# Nanobody variants against 8-oxo-dGTP diphosphatase

The target, 8-oxo-dGTP diphosphatase: MPDKGRGCKARATIICLRSGKILLVRKKGGKWNFPGGTIEDGEQPIQAAARELREETRLCCSGLLPLCILEVGNVVHHVFTTQFDDCSQAVANNEIVACKWVRRNQLNATLLTPSAVALMTRQLPALCV

The starting nanobody, numbered sequentially rather than by an antibody scheme: QWQLVESGGGLVQAGGSLRLSCTASGFTVSSANVGWYRQTAGNEREWVAFIASSGTTEYADSVKGRFTISRDNAKNTVYLQMNSLKPEDTAVYYCAANSLSGIPEIHWGQGTPVTVSS

Computed backbone of the complex, before any changes:
Amino acid sequence: MPDKGRGCKARATIICLRSGKILLVRKKGGKWNFPGGTIEDGEQPIQAAARELREETRLCCSGLLPLCILEVGNVVHHVFTTQFDDCSQAVANNEIVACKWVRRNQLNATLLTPSAVALMTRQLPALCV
Amino acid sequence: QWQLVESGGGLVQAGGSLRLSCTASGFTVSSANVGWYRQTAGNEREWVAFIASSGTTEYADSVKGRFTISRDNAKNTVYLQMNSLKPEDTAVYYCAANSLSGIPEIHWGQGTPVTVSS
């Protein structure tokens, strides 16, 4: 059953931009990652992206646009981007203990999850800000 | 309501150029993130280029250096200038937008076909 072993996990992943910075989130004891989570049965990827962003950061999900679908390990990422103004504040929520806005070049890769490292190294256009 | 209309597609020989237009109504393109996508039969839509409300632009690797996205706020239109076209650029091209305000929903145009002959 190769399809089940390979394509069992699909995630929505959101690259949030604010004034040249990207949003990262962190669970207790974990490394920094992009906001996101599992796409549930019967849920469209953009719906999952909106839901996960609000659940993890309390940010309102407007302006989401699809960027790509990207396989990282055994996970298929449906990657979205959106832009926030300087007044928007991410508030760590649910299982997230911290949020921060960072420039890509100010982050040590050893502090990122493997999926975040993979996404950062793909030179995705939204991550070059 | 929000509407996007693509135009400017057609038949062109390899090495040629086309300029696609995406004209919006019901919203202002400068207050939205707008993207260009393309689709071939039997495949998922592929992201091509993106212009944020801030004016920041991004491109897929396959078109970088050949395609340019731009915006004319007075005409409420986003353009995709496609140069050095290749047969693999043959697709139906769509624009999409989602406002920074309101209900989170992607609005798609109906598409404009582009055929690049060898």
């Amino acid at each position: 059953m190769p399809d089940k072993g390979r394509g069992c996990k699909a995630r929505a992943t959101i690259i949030c931009l604010r004034s040249g910075k990207i949003l990262l989130v962190r669970k207790k004891g974990g490394k920094w990652n992009f906001p996101g989570g599992t796409i549930e049965d019967g849920e469209q990827p953009i719906q999952a992206a909106a839901r996960e962003l609000r659940e993890e950061t309390r940010l309102c999900c407007s302006g989401l646009l699809p960027l790509c679908i990207l396989e990282v390990g055994n996970v298929v990422h449906h990657v979205f981007t959106t832009q926030f103004d300087d007044c928007s504040q991410a508030v760590a929520n649910n299982e997230i203990v911290a949020c921060k806005w960072v420039r890509r070049n100010q982050l040590n890769a050893t502090l990122l999850t493997p999926s975040a490292v993979a996404l950062m190294t793909r030179q995705l256009p939204a991550l070059c800000v | 309501q929000w509407q996007l209309v693509e135009s400017g597609g057609g038949l062109v020989q390899a090495g040629g150029s086309l300029r696609l237009s995406c004209t919006a109504s019901g919203f202002t393109v400068s207050s939205a993130n707008v993207g260009w996508y393309r689709q071939t039969a039997g495949n998922e839509r592929e992201w091509v280029a993106f212009i944020a409300s801030s004016g920041t632009t991004e491109y897929a690797d396959s078109v970088k250096g050949r395609f340019t996205i731009s915006r004319d706020n007075a005409k409420n239109t986003v353009y995709l200038q496609m140069n050095s076209l290749k047969p693999e650029d043959t697709a139906v091209y769509y624009c999409a937008a989602n406002s920074l305000s309101g209900i989170p929903e992607i609005h798609w145009g109906q598409g404009t076909p582009v055929t690049v002959s060898s």

All structures and outcomes here are computed rather than measured, and real binding may differ.

## CDR1 and CDR2

Q: What does N33→F do in the binder's CDR1?

A: The variant scores about level with the starting design, which remains the reference, the best design so far. N33 hydrogen-bonds to the backbone of target G63 and rests against L65. Phenylalanine gives up that bond but covers target G63, L65, T81, T82 and Q83. Elsewhere, binder F50 gains target L17, and binder P104 loses target C61. The gains and losses seem to cancel.

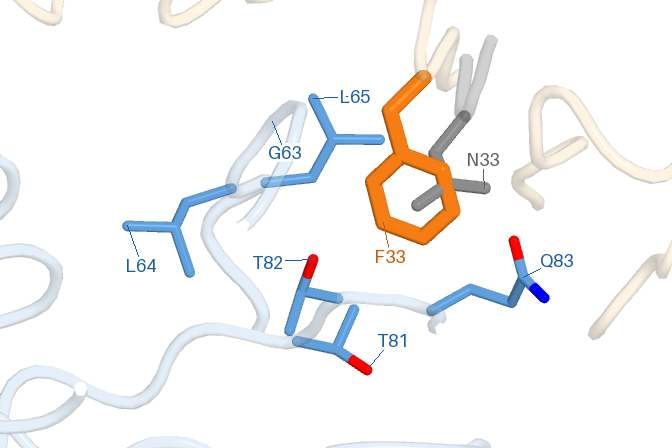
N33→F, with the old side chain in gray, the new one in orange, and target G63, L65, T81, T82 and Q83 among the residues in blue. In every panel, a dashed line is a polar contact in that particular model; the text follows the consensus of the predictions, so the two can differ.

Q: How does E58→L in CDR2 fare?

A: Predicted binding is much stronger, and this variant becomes the reference. Glutamate only grazes target P125. Leucine brushes target L17, P125 and A126, while binder P104 loses its contact with target C61. Such light contacts hardly explain so large a gain. The benefit may come from removing a charge beside a nonpolar patch.

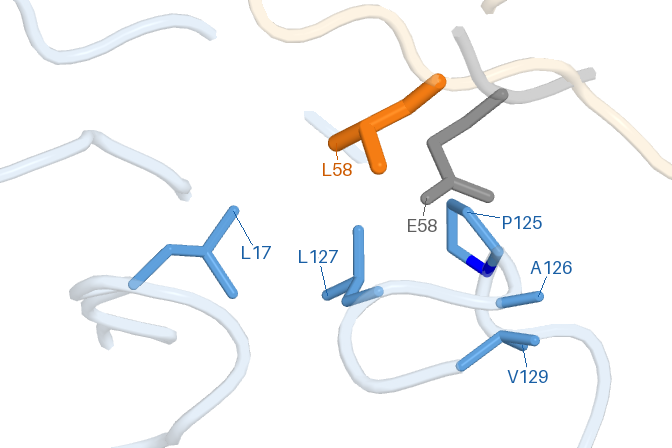
E58→L, shown with target L17, P125, A126, L127 and V129.

Q: What happens when G35→L adds a side chain in CDR1?

A: The modelled interface deteriorates sharply. Glycine has only faint contact with target L65, whereas leucine presses against L65 and P125, and the binder shifts. Binder F50 picks up target P125 and V129, and binder L58 reaches target C128. However, binder N33 loses its hydrogen bond to target G63 and its packing against G63 and L65. The original pose probably has no room for leucine.

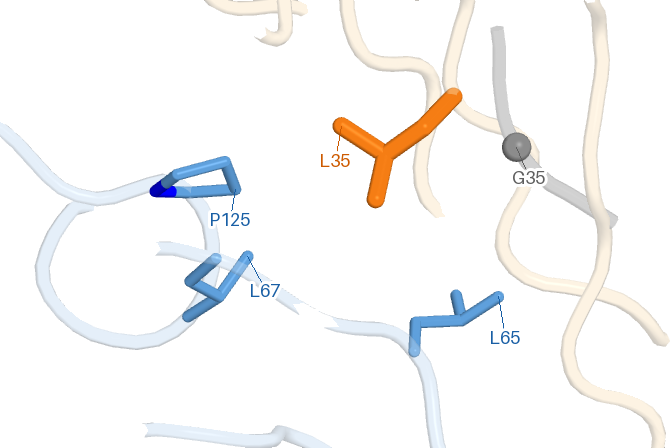
G35→L, shown with target L65, L67 and P125.

## CDR3 and CDR1, around target I46 and G63

Q: What is the effect of E105→M in CDR3?

A: This replacement is predicted to be very harmful. Glutamate merely skims target I46, yet with methionine the binder can no longer be placed reliably. The contacts do not explain why.

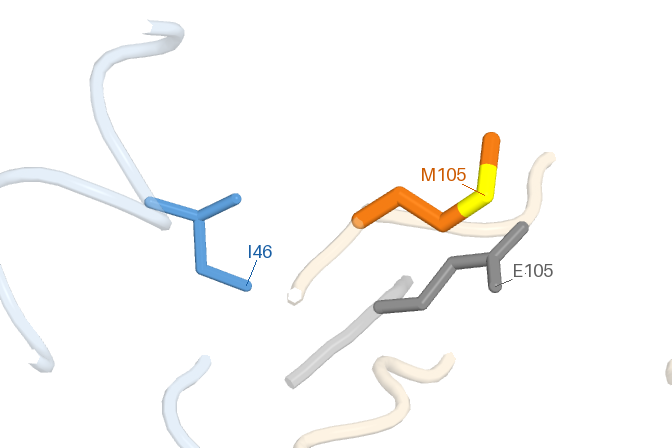
E105→M beside target I46.

Q: What follows from N33→E in CDR1?

A: The variant scores far below the reference. In the reference, N33 lies against target G63 and L65 and hydrogen-bonds to T82 and the G63 backbone. With glutamate, the pose is uncertain. Since uncharged phenylalanine is tolerated, a lost hydrogen bond is unlikely to be the whole cause. Burying a negative charge without a partner is a more plausible problem.

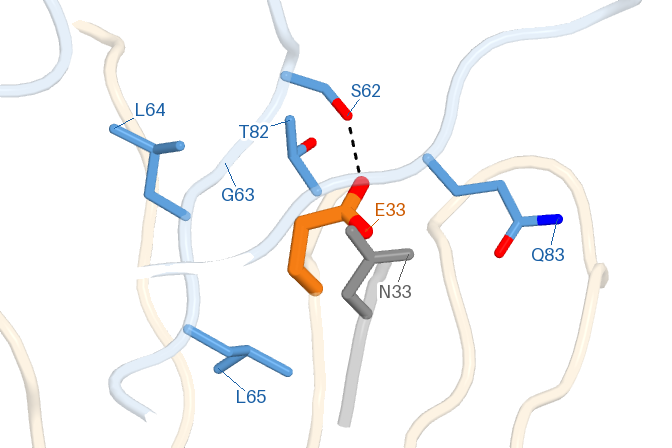
N33→E, shown with target G63, L65, T82 and Q83.

Q: How does the design respond to N98→Y in CDR3?

A: Predicted binding is much weaker. N98 fits against target G63 and L64 and hydrogen-bonds to the L64 backbone. The tyrosine variant has no trustworthy pose from which to read new contacts. A large ring probably cannot reproduce the short amide's close approach to the backbone.

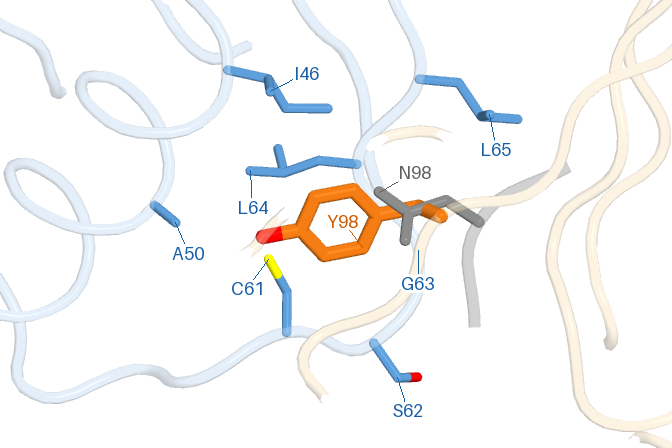
N98→Y, shown with target I46, A50 and the stretch from C61 to L65.

Q: What does the aromatic replacement E105→W do in CDR3?

A: It is expected to hurt badly. Glutamate's glancing contact with target I46 gives way to a complex that cannot be modelled with confidence. Methionine and tryptophan are both largely nonpolar, so glutamate may support the loop's shape or its exposure to water, although the contacts do not establish this.

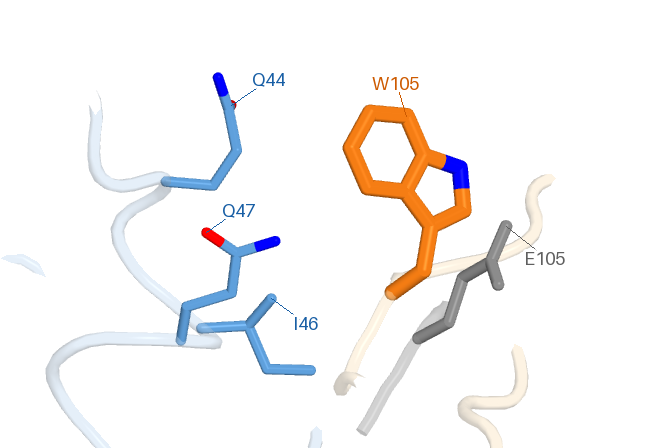
E105→W, shown with target Q44, I46 and Q47.

Q: What comes of moving a side-chain branch with I106→L in CDR3?

A: The modelled interface improves, and the reference now carries E58→L + I106→L. Isoleucine touches target I46 and P66. Leucine keeps only P66, and binder P104 also loses its packing against target I46. These losses do not account for the gain; leucine's shape may simply sit more comfortably against the proline ring.

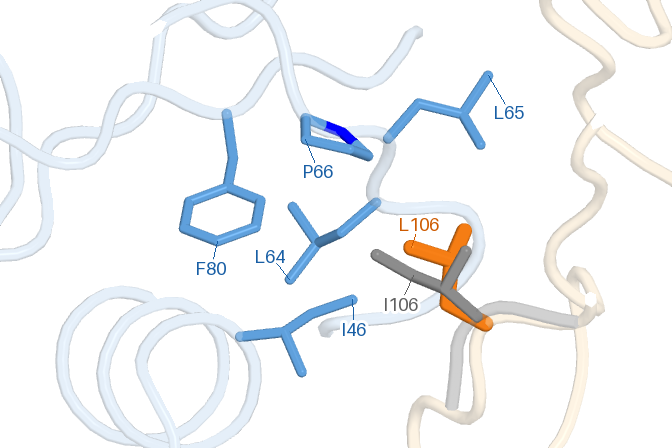
I106→L, shown with target I46, L64, P66 and F80.

## CDR2 and the strand carrying target Q83

Q: Does T56→S in CDR2 change anything?

A: It is predicted to be harmless but brings no gain, so the reference keeps threonine. T56 both hydrogen-bonds to target Q83 and leans against it. Serine retains the hydroxyl and the bond while losing the packing, which suggests that the methyl group contributes little.

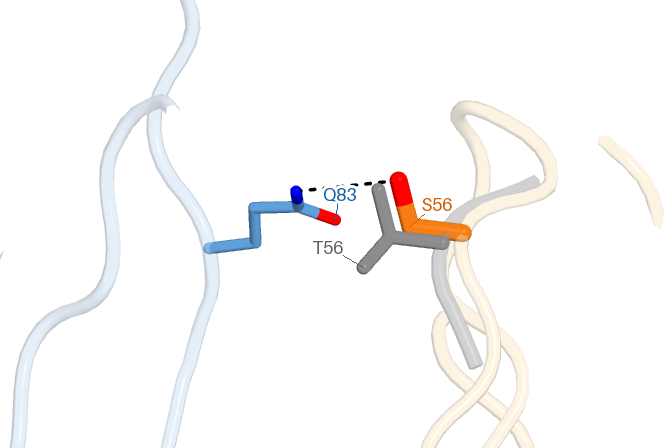
T56→S beside target Q83.

Q: How does A52→F, in the same loop, compare?

A: It scores far above the reference and is carried forward with E58→L + I106→L. Alanine reaches only target Q83, while phenylalanine spans L17, T82 and Q83. Binder W47 also gains target A126 and L127, and binder F50 gains target L67. The ring appears to fill spare space over the target's strands, burying nonpolar surface and helping nearby aromatics settle.

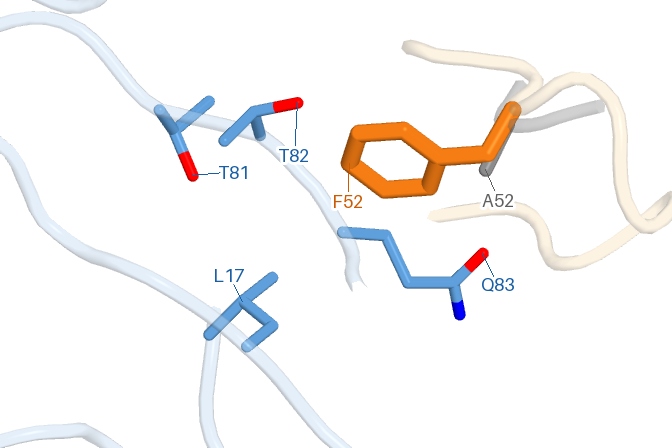
A52→F, shown with target L17, T81, T82 and Q83.

## CDR3 and CDR2, along the target's loop and strands

Q: What does N98→W do in CDR3?

A: Predicted binding is weaker. Tryptophan spreads beyond target G63 and L64 to I46, C61 and S62, and binder P104 gains target Q47. But the hydrogen bond to the target L64 backbone disappears. Binder N33 also loses its packing against target G63 and its bond to T82, and binder W47 loses target L127. Together with the tyrosine result, this suggests that a compact hydrogen-bonding group matters more here than extra surface.

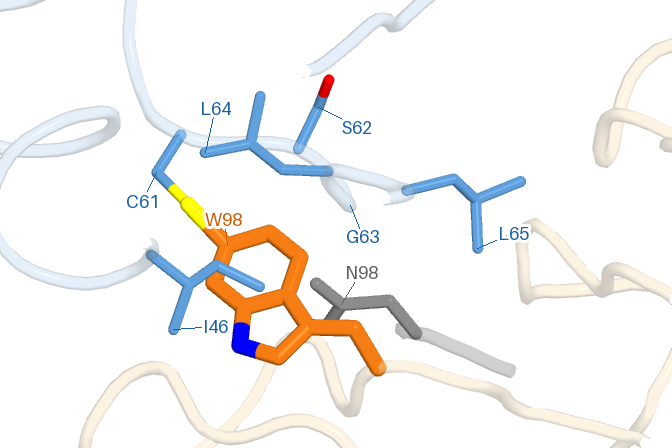
N98→W, shown with target I46 and the stretch from C61 to L65.

Q: What is the result of enlarging a CDR2 ring with F50→W?

A: The modelled interface deteriorates greatly. Both rings contact target L65, L67 and T81, so the contacts offer no explanation. The larger indole may fit awkwardly, or bury its NH group without a partner.

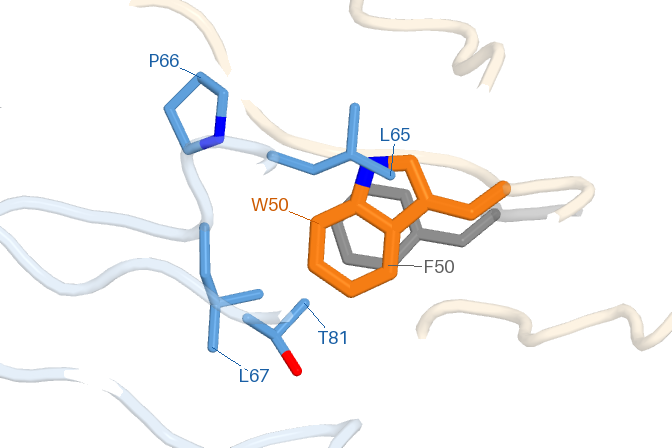
F50→W, shown with target L65, P66, L67 and T81.

Q: How does the polar replacement L100→Q fare in CDR3?

A: Predicted binding is essentially unchanged, and the reference stays. Either residue rests against target S62 and hydrogen-bonds to it through the binder's backbone. That bond needs no particular side chain, which probably explains the tolerance.

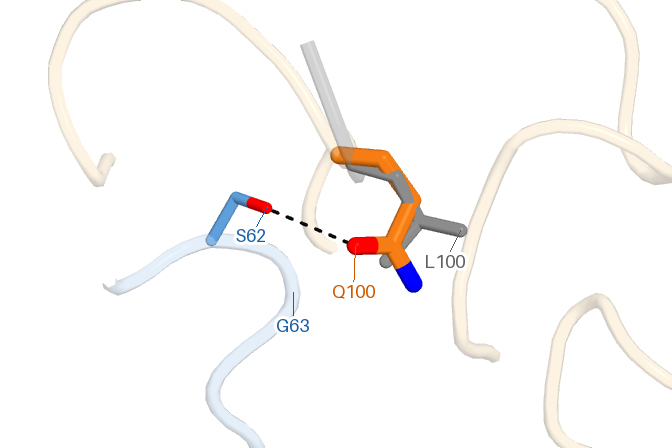
L100→Q beside target S62 and G63.

Q: What happens with P104→A, also in CDR3?

A: The variant scores on a par with the reference and is not kept. Proline lightly touches target A50 and C61, and alanine is just as loosely associated with I46, A50 and S62. Neither seems to contribute much to the interface.

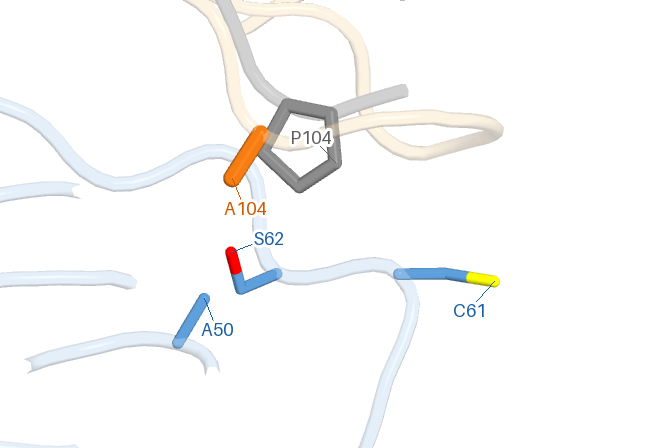
P104→A, shown with target A50, C61 and S62.

Q: What does exchanging a ring for a branched chain, F52→I, do in CDR2?

A: It is expected to hurt severely. Isoleucine keeps target Q83 but loses L17 and T82. Binder N33 loses its bond to target T82, and binder W47 trades target A126 and L127 for P125, while binder W108 gains target P66. Alanine and isoleucine both fall far short of phenylalanine, so the ring's reach and flatness probably matter beyond its hydrophobicity.

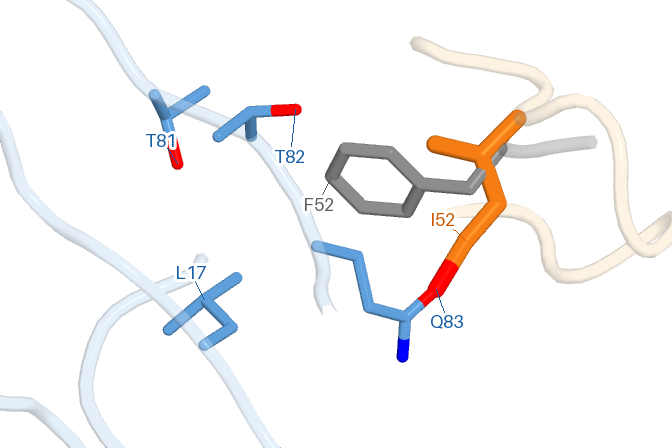
F52→I, shown with target L17, T81, T82 and Q83.

## The whole interface

The best design overall carries A52→F + E58→L + I106→L. It scores far above the start, and its interface is predicted with confidence.

Its sequence: QWQLVESGGGLVQAGGSLRLSCTASGFTVSSANVGWYRQTAGNEREWVAFIFSSGTTLYADSVKGRFTISRDNAKNTVYLQMNSLKPEDTAVYYCAANSLSGIPELHWGQGTPVTVSS

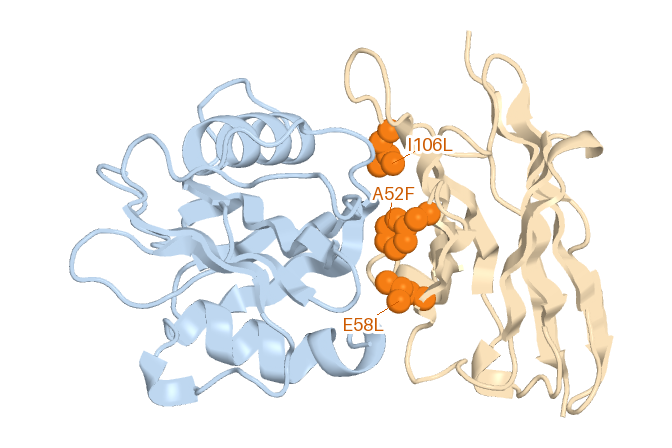
The final complex, with the target in pale blue, the binder in pale orange and the side chains that differ from the start as orange spheres.

The predictions favor a binder that covers the target's nonpolar surface with well-fitted side chains. Binder F50 lies over target L65, L67 and T81, and binder F52 over target L17, T82 and Q83. Leucine is preferred at binder position 58, which meets target L127 in the final model, and at 106, against target P66. In the framework, which no variant alters, W47 meets target L67, A126 and L127, and Y37 hydrogen-bonds to the backbone of target P66.

Along the target loop from S62 to L64, the predictions favor hydrogen bonds, supplied by binder N33 and N98 and the backbones of S99 and L100. Binder S54 and T56 add bonds to target Q83. There is some freedom at binder positions 56, 100 and 104, and position 33 accepts phenylalanine.

The models argue against bulk at binder positions 35 and 98, a negative charge at 33, tryptophan at 50, smaller aliphatic side chains at 52, and large nonpolar replacements for E105, even though that residue scarcely meets the target.